# Mutational analysis of a nanobody against a winged helix DNA-binding protein

Target, a winged helix DNA-binding protein from Selenomonas: MIMETLSTPNLSQKFIETLMLIHNNFYRQTKVPIPLNQFGVLMIVLTEEAVSITEISHILKISKQQMTTVIDKLVKNRLVQKQADINDRRRFVITLTPAGKQIIDDQNEIVRKRFTERIQHLTAAEKAKLGDAISNFNSLVEKMFAN

Starting nanobody binder, numbered sequentially: QVQLQESGGGLVQPGSSLRLSCAASGFTFSMYRMHWVRQAPGKGPEWVSIIGAITGRTNYATSVKGRFSISRDNPSKTLYLQMNSLRPEDSAVYYCARGDPGVPFDRGDLSGLAYRGQGTQVTVSS

Co-folded model of the target and the binder:
């Protein structure tokens, strides 16, 4: 009996193949209506609800000066707004506008609709197996990026 | 199925410390901001604390600021509340709650906090 690979190079190749499967089947046909770096900022703000420019620049590993430029474009296009921090009114946080949230919601809905359509090709047992695989994958990735 | 299970409550004297835990399952823990909420007998629910999903940014209700500390351990999918210098007015059932992305949070309206557990009782009396 051959053990499923424990080698890092083989596992990393399977990971790359997984990324390609997801991209080719769920994201290749979609068009994000804004530059990807701007979309990445919207996703962080969605998750955190409110976040400072310094926090976003740290997460994305982009200089504060460059992040200020990205944020200014998003504010000009009314996709985010600056608000006084509820816990320190001398500081500002970035929050989503309804238009900014709509960009994310539209992209997520495209993915959800395609997933819902394609999962109908699976049996109930296969759907359960896929759910377990996704949950296990997410849990292990969380562990990989823990300190 | 999303599950949250609080533990660590008990009966303690004023000035004591307690550490609450919340075990999470059924969702990708690291992607959600998490909260503690408490409810004393005969009172409405009161927001206590929040910790960010990505940033780890923390905030506290004025009544507990400086005494309570929220933290999370994403590998173990566990949320914590360290409660120091406990007072009788801290007596309540404590709940953890998940903050869903894009759902507004308002300290005066906790309806935006879905998915909370059964709670753990904290009683502070002499």
């Amino acid at each position: 009996m051959i053990m499923e690979t424990l080698s890092t190079p083989n596992l990393s190749q399977k990971f790359i193949e997984t990324l390609m499967l997801i991209h080719n089947n769920f994201y290749r046909q979609t068009k994000v209506p804004i530059p990807l770096n701007q979309f990445g900022v919207l996703m962080i703000v969605l998750t955190e609800e409110a976040v400072s420019i310094t926090e976003i620049s740290h997460i994305l590993k982009i200089s504060k000066q460059q992040m200020t430029t990205v944020i200014d474009k998003l504010v000009k296009n009314r996709l985010v707004q600056k608000q006084a921090d509820i816990n320190d009114r001398r500081r500002f946080v970035i929050t989503l506008t309804p238009a900014g949230k709509q960009i994310i919601d539209d992209q997520n809905e495209i993915v959800r609709k395609r997933f819902t359509e394609r999962i109908q090709h699976l049996t109930a047992a296969e759907k359960a197996k896929l759910g377990d695989a996704i949950s296990n994958f997410n849990s292990l990735v969380e562990k990989m990026f823990a300190n | 199925q999303v599950q949250l299970q609080e533990s660590g409550g008990g009966l303690v004297q004023p000035g004591s410390s307690l550490r609450l835990s919340c075990a999470a399952s059924g969702f990708t823990f690291s992607m959600y901001r998490m909260h503690w909420v408490r409810q004393a007998p005969g009172k409405g629910p009161e927001w206590v604390s929040i910790i960010g999903a990505i940033t780890g940014r923390t905030n506290y209700a004025t009544s507990v600021k400086g005494r309570f500390s929220i933290s999370r351990d994403n590998p173990s999918k566990t949320l914590y509340l360290q409660m120091n210098s406990l007072r009788p007015e801290d007596s309540a059932v404590y709940y953890c709650a998940r903050g869903d992305p894009g759902v507004p949070f308002d300290r005066g309206d906790l309806s935006g906090l879905a998915y909370r557990g059964q709670g753990t009782q904290v009683t502070v009396s002499s």

All structures and binding effects were predicted computationally, not measured.

## Round 1: G52A and G102V

When G52A and G102V were introduced into the starting binder, predicted binding declined. G52 in CDR2 had grazed target E48, and G102 in CDR3 had hydrogen-bonded to target L46, backbone to backbone. The variant could not be placed reliably, so contacts offered no explanation. The starting design remained the running best.

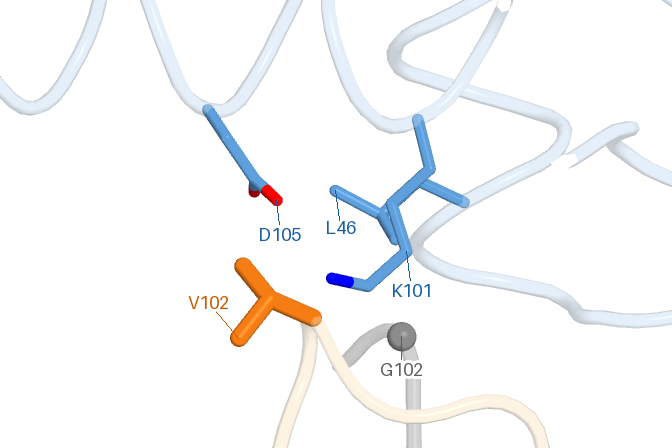
G102V near target L46, K101 and D105, with the old side chain gray, the new one orange and target residues blue. The close-ups each come from a single predicted structure, whose polar contacts are dashed; the description keeps to bonds found in a majority of the models.

## Round 2: G52K and G108R

Predicted affinity following G52K and G108R increased over the running best, and both were carried forward. K52 lay against target E48 and hydrogen-bonded to the target backbone at E48 and A50, although binder R57 lost its salt bridge to target D85. Lysine plausibly suited this acidic stretch, but R108, despite making no stable contact, may also have contributed.

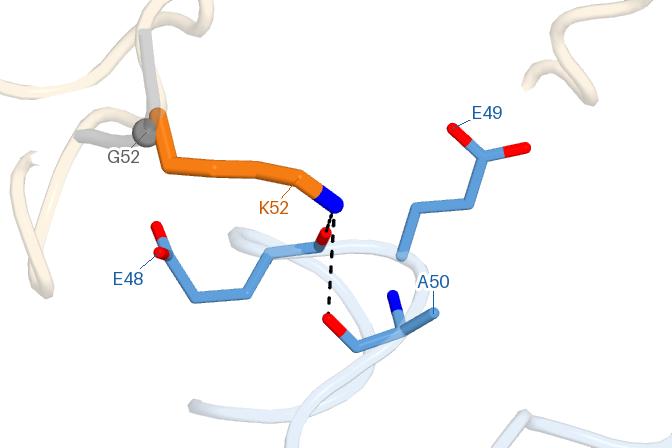
G52K beside target E48, E49 and A50.

## Round 3: R33Y and R107Q

For R33Y with R107Q, modelled binding deteriorated relative to the running best. In CDR1, tyrosine replaced the salt bridge to target E49 with a hydrogen bond, giving up charge pairing. In CDR3, the shorter glutamine lost arginine's hydrogen bond to target N87. Either loss could have mattered.

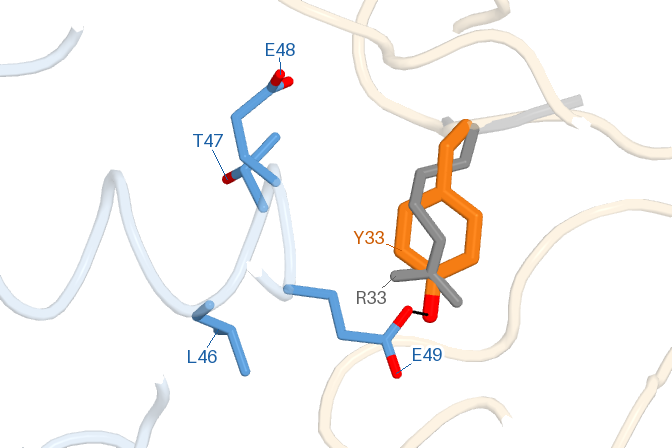
R33Y beside target L46 through E49.

## Round 4: R57Y and F105Y

After R57Y and F105Y, the binder was predicted to hold the target about as tightly as the running best, which was retained. Y57 gave up a salt bridge to target E55 but removed a positive charge beside target R91 and hydrogen-bonded to target D88. The backbone hydrogen bond from binder position 105 moved from target E49 to N87. Gains and losses may have cancelled.

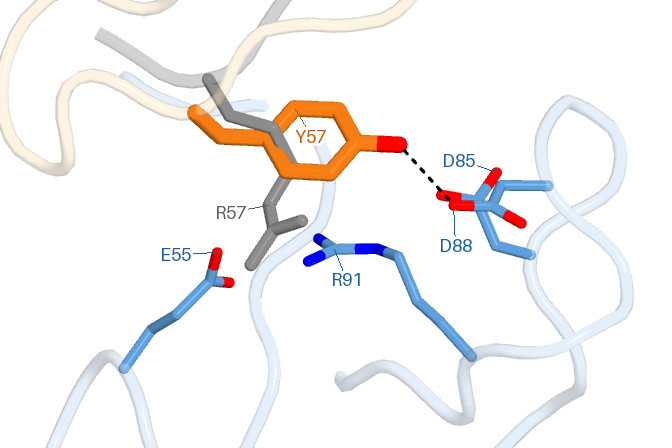
R57Y among target E55, D85, D88 and R91.

## Round 5: I54K and R57D

In short, I54K with R57D was predicted to be far worse than the running best. K54 lost isoleucine's hydrophobic contacts with target I44 and I59, while D57 put a negative charge beside target E55 in place of a salt bridge. Both CDR2 changes appeared chemically mismatched, though their costs were not separated.

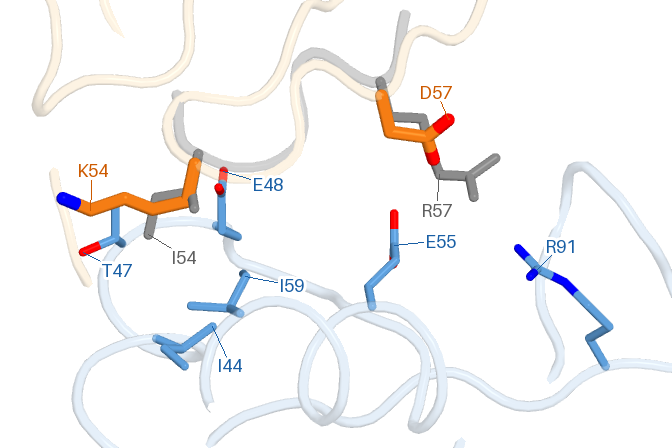
I54K and R57D near target I44, E48, E55, I59 and R91.

## Round 6: K52R and T55G

When K52R and T55G entered the running best, computed binding declined. R52 still hydrogen-bonded to the target backbone, now at E48 and E49, but approached the positive target R91. G55 lost threonine's hydrogen bonding to target E48 and its contact with target E55, which may have loosened CDR2.

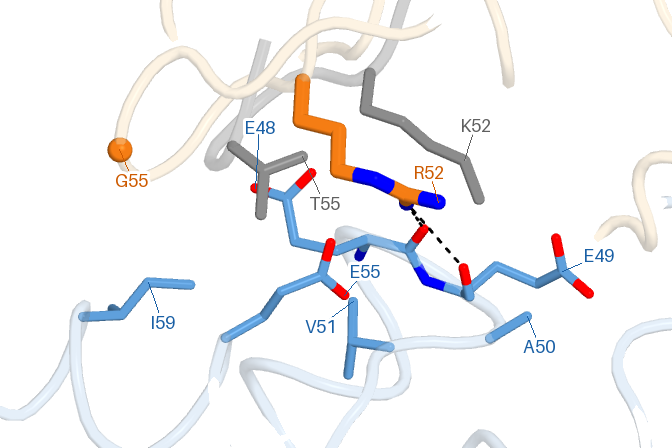
K52R and T55G near target E48, E49, A50 and E55.

## Round 7: T28Q and T55R

Expected affinity following T28Q and T55R fell far below that of the running best. Q28 kept the hydrogen bond to target N138 and also bonded to target E142. R55 lay against target H58 and I59, abandoning target E48. As in round 6, the loss of threonine's compact hydrogen bonding was a plausible cause.

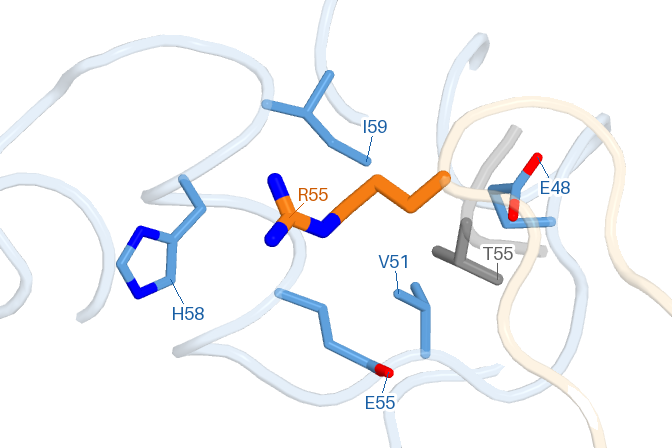
T55R among target E48, E55, H58 and I59.

## Round 8: A53K and F105N

With A53K and F105N, predicted binding deteriorated sharply against the running best. K53 rested against target T47 but lost alanine's backbone hydrogen bond to target E48, and neighbouring binder I54 lost contact with target I44. N105 bonded to target E49 through its side chain instead of its backbone. The long lysine may have unseated CDR2.

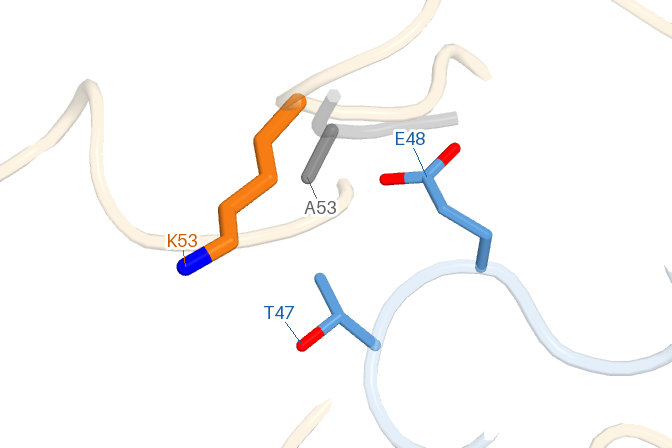
A53K beside target T47 and E48.

## Round 9: K52G and I54L

After K52G and I54L, the modelled grip about matched that of the running best, and neither was kept. G52 lost lysine's hydrogen bonds, while L54 preserved isoleucine's contacts with target I44, T47, E48 and I59. Lysine thus appeared dispensable here, perhaps offset by leucine or by a new salt bridge from binder R57 to target D88.

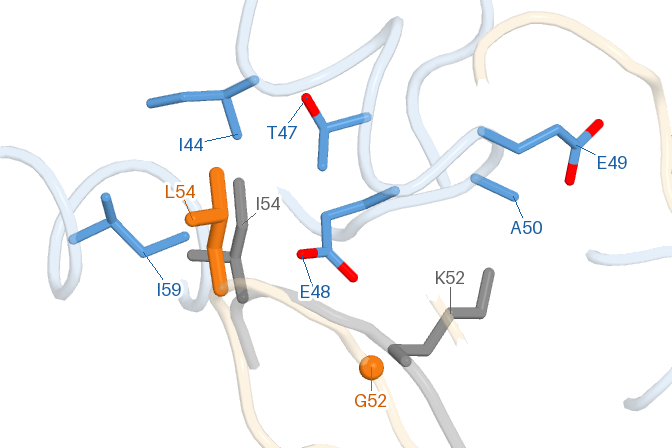
I54L and K52G near target I44, T47, E48, A50 and I59.

## Round 10: M31L and P104R

In a word, the predicted effect of M31L with P104R was neutral, and the running best stood. Binder position 31 only brushed target T47 with either side chain. R104 skimmed target E49 and T95 without forming a salt bridge, suggesting that both changes were peripheral.

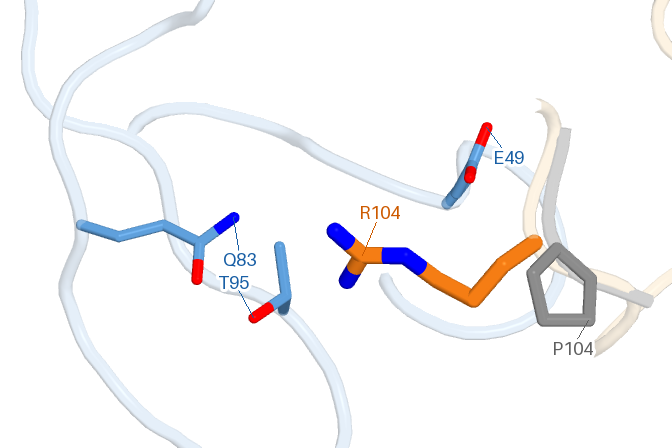
P104R near target E49, Q83 and T95.

## Round 11: G99T and D109N

When G99T and D109N were added to the running best, predicted binding improved, and both were carried forward. Neither CDR3 position contacted the target consistently, before or after. Binder G102 regained its backbone hydrogen bond to target L46, lost in round 2, but unimproved variants had done so too. Altered loop shape or reduced negative charge near an acidic surface may have helped.

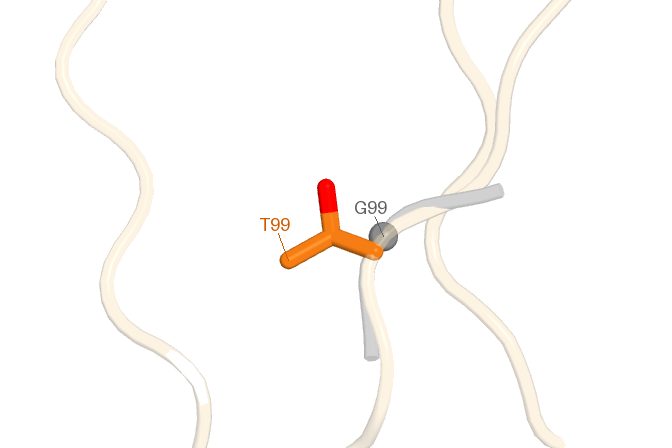
G99T, with no target residue close enough to be drawn.

## Round 12: S30H and P104H

Computed affinity following S30H and P104H stayed level with the running best, which was retained. H30 still touched target E142 but lost serine's hydrogen bonding to it. H104 gained a hydrogen bond and closer contact with target E49, possibly compensating.

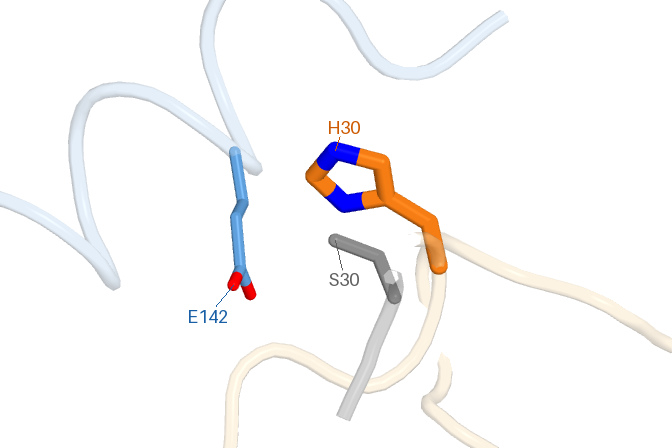
S30H beside target E142.

## Round 13: G102L and F105I

For G102L with F105I, modelled binding was weaker than for the running best. L102 contacted target L46 and K101, exchanging the backbone hydrogen bond to the former for one to the latter. I105 lost the backbone hydrogen bond to target E49. The added nonpolar contact apparently did not make up for the altered CDR3 backbone interactions.

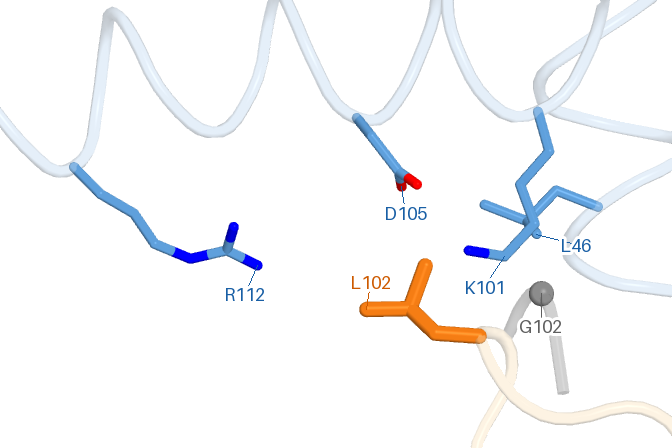
G102L near target L46, K101, D105 and R112.

## Round 14: K52N and R107Q

After K52N and R107Q, the binder was expected to hold on far more loosely than the running best. N52 hydrogen-bonded to the side chain of target E48 rather than the backbone at E48 and A50, and Q107 again lost target N87. Both mutations removed positive charge, probably reducing attraction to this acidic site.

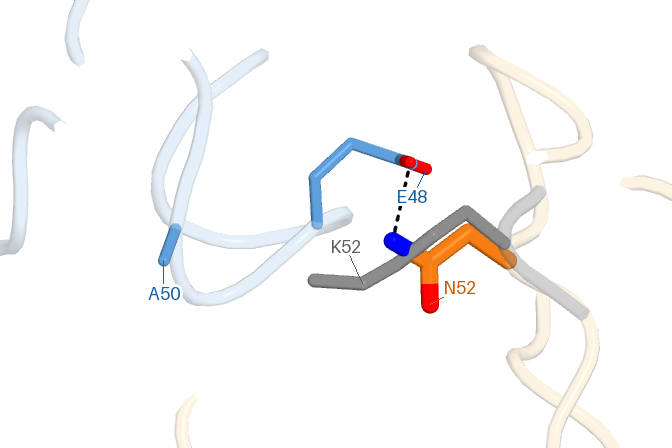
K52N beside target E48 and A50.

## Round 15: S30R and R107G

Put simply, S30R with R107G was predicted to be worse than the running best. R30 touched target E142 but lost serine's hydrogen bonds and formed no salt bridge, despite the opposite charges. G107 lost the hydrogen bond to target N87. Either change could account for the decline.

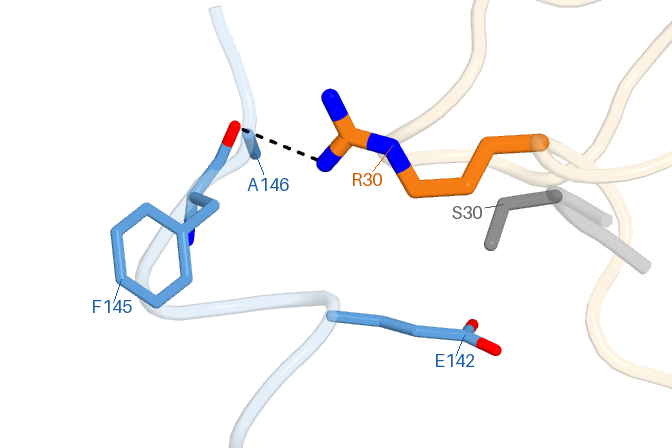
S30R near target E142, F145 and A146.

## Round 16: I54E and P104R

When I54E and P104R were introduced into the running best, predicted binding declined steeply, and no reliable binding geometry emerged. Because P104R had been tolerated in round 10, the likelier cause was the charged glutamate replacing an isoleucine that had nestled against target I44 and I59.

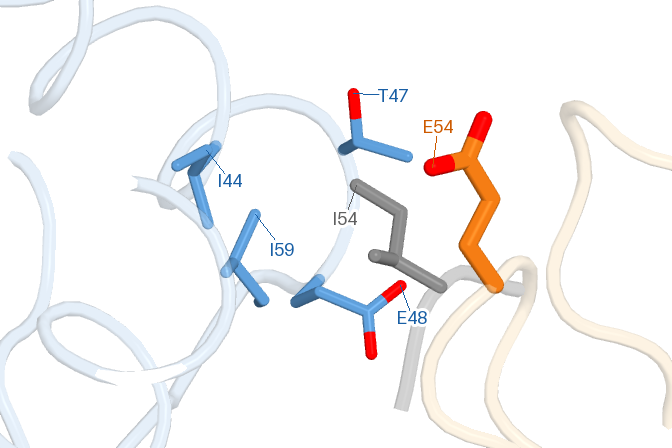
I54E laid onto the earlier design's pose, near target I44, T47, E48 and I59.

## Round 17: I54L and P104N

Predicted affinity following I54L and P104N rose above that of the running best, and both were carried forward. L54 kept contact with target I44, T47 and E48, including the backbone hydrogen bond, but no longer reached target I59. N104 settled against target E49, which proline had only grazed. That closer fit may have helped, though neither mutation was tested alone.

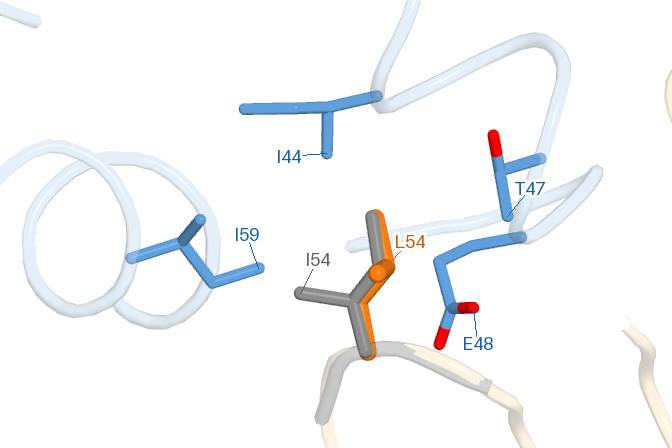
I54L among target I44, T47, E48 and I59.

## Round 18: F29V and K52E

With F29V and K52E, computed binding deteriorated greatly relative to the running best. V29 lost a marginal contact with target E142. E52 hydrogen-bonded to the target backbone at E49 instead of E48 and A50, and brought its negative charge close to target E48, making repulsion a likely contributor.

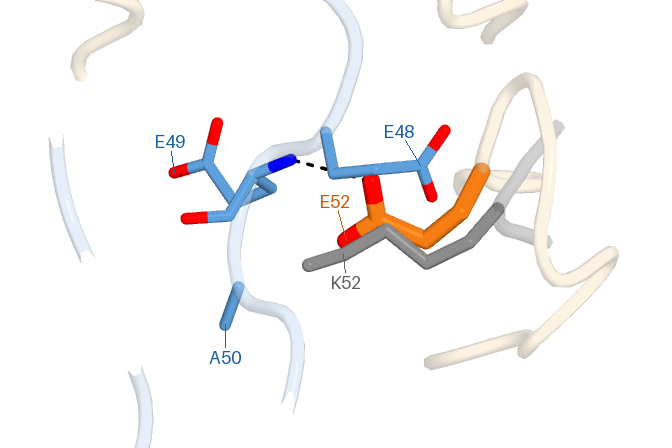
K52E beside target E48, E49 and A50.

## Final design and target preferences

The best design carried G52K, I54L, G99T, P104N, G108R and D109N. It was predicted to bind far better than the starting nanobody, with a confidently modelled interface.

Final sequence: QVQLQESGGGLVQPGSSLRLSCAASGFTFSMYRMHWVRQAPGKGPEWVSIIKALTGRTNYATSVKGRFSISRDNPSKTLYLQMNSLRPEDSAVYYCARTDPGVNFDRRNLSGLAYRGQGTQVTVSS

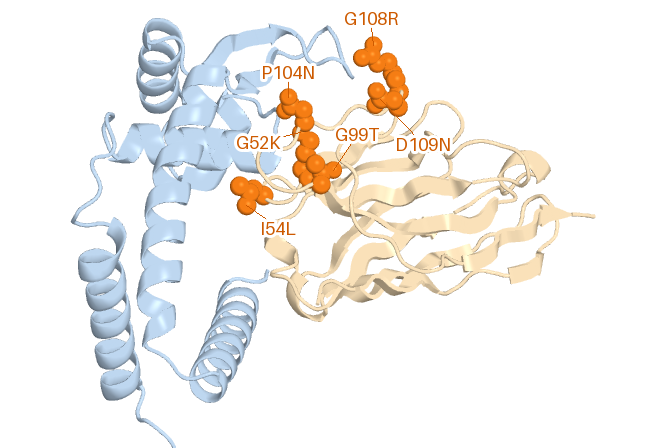
The final complex, with the target pale blue, the binder pale orange and side chains differing from the start as orange spheres.

The predictions favored a binder whose CDR2 was anchored around target E48: lysine at 52 reaching the target backbone, small alanine at 53, leucine or isoleucine at 54 against target I44, and hydrogen-bonding threonine at 55. On either side, binder R33 and R57 formed salt bridges with target E49 and E55, respectively, although a Y57 variant was tolerated.

Farther out, small polar T28 and S30 and framework K77 of the binder engaged the target helix bearing N138, S139 and E142. In CDR3, the favored arrangement placed P101 and G102 at target L46, N104 and the F105 backbone at target E49, and R107 at target N87. Changes without direct contact, at binder 99 and 109 together, also helped.

The predictions disfavored variants with charge at binder position 54, acidic residues at 52 or 57, long basic side chains at 53 or 55, or replacement of R33, T55, G102 or R107. Because mutations were tested in pairs, these single-position preferences remained inferences.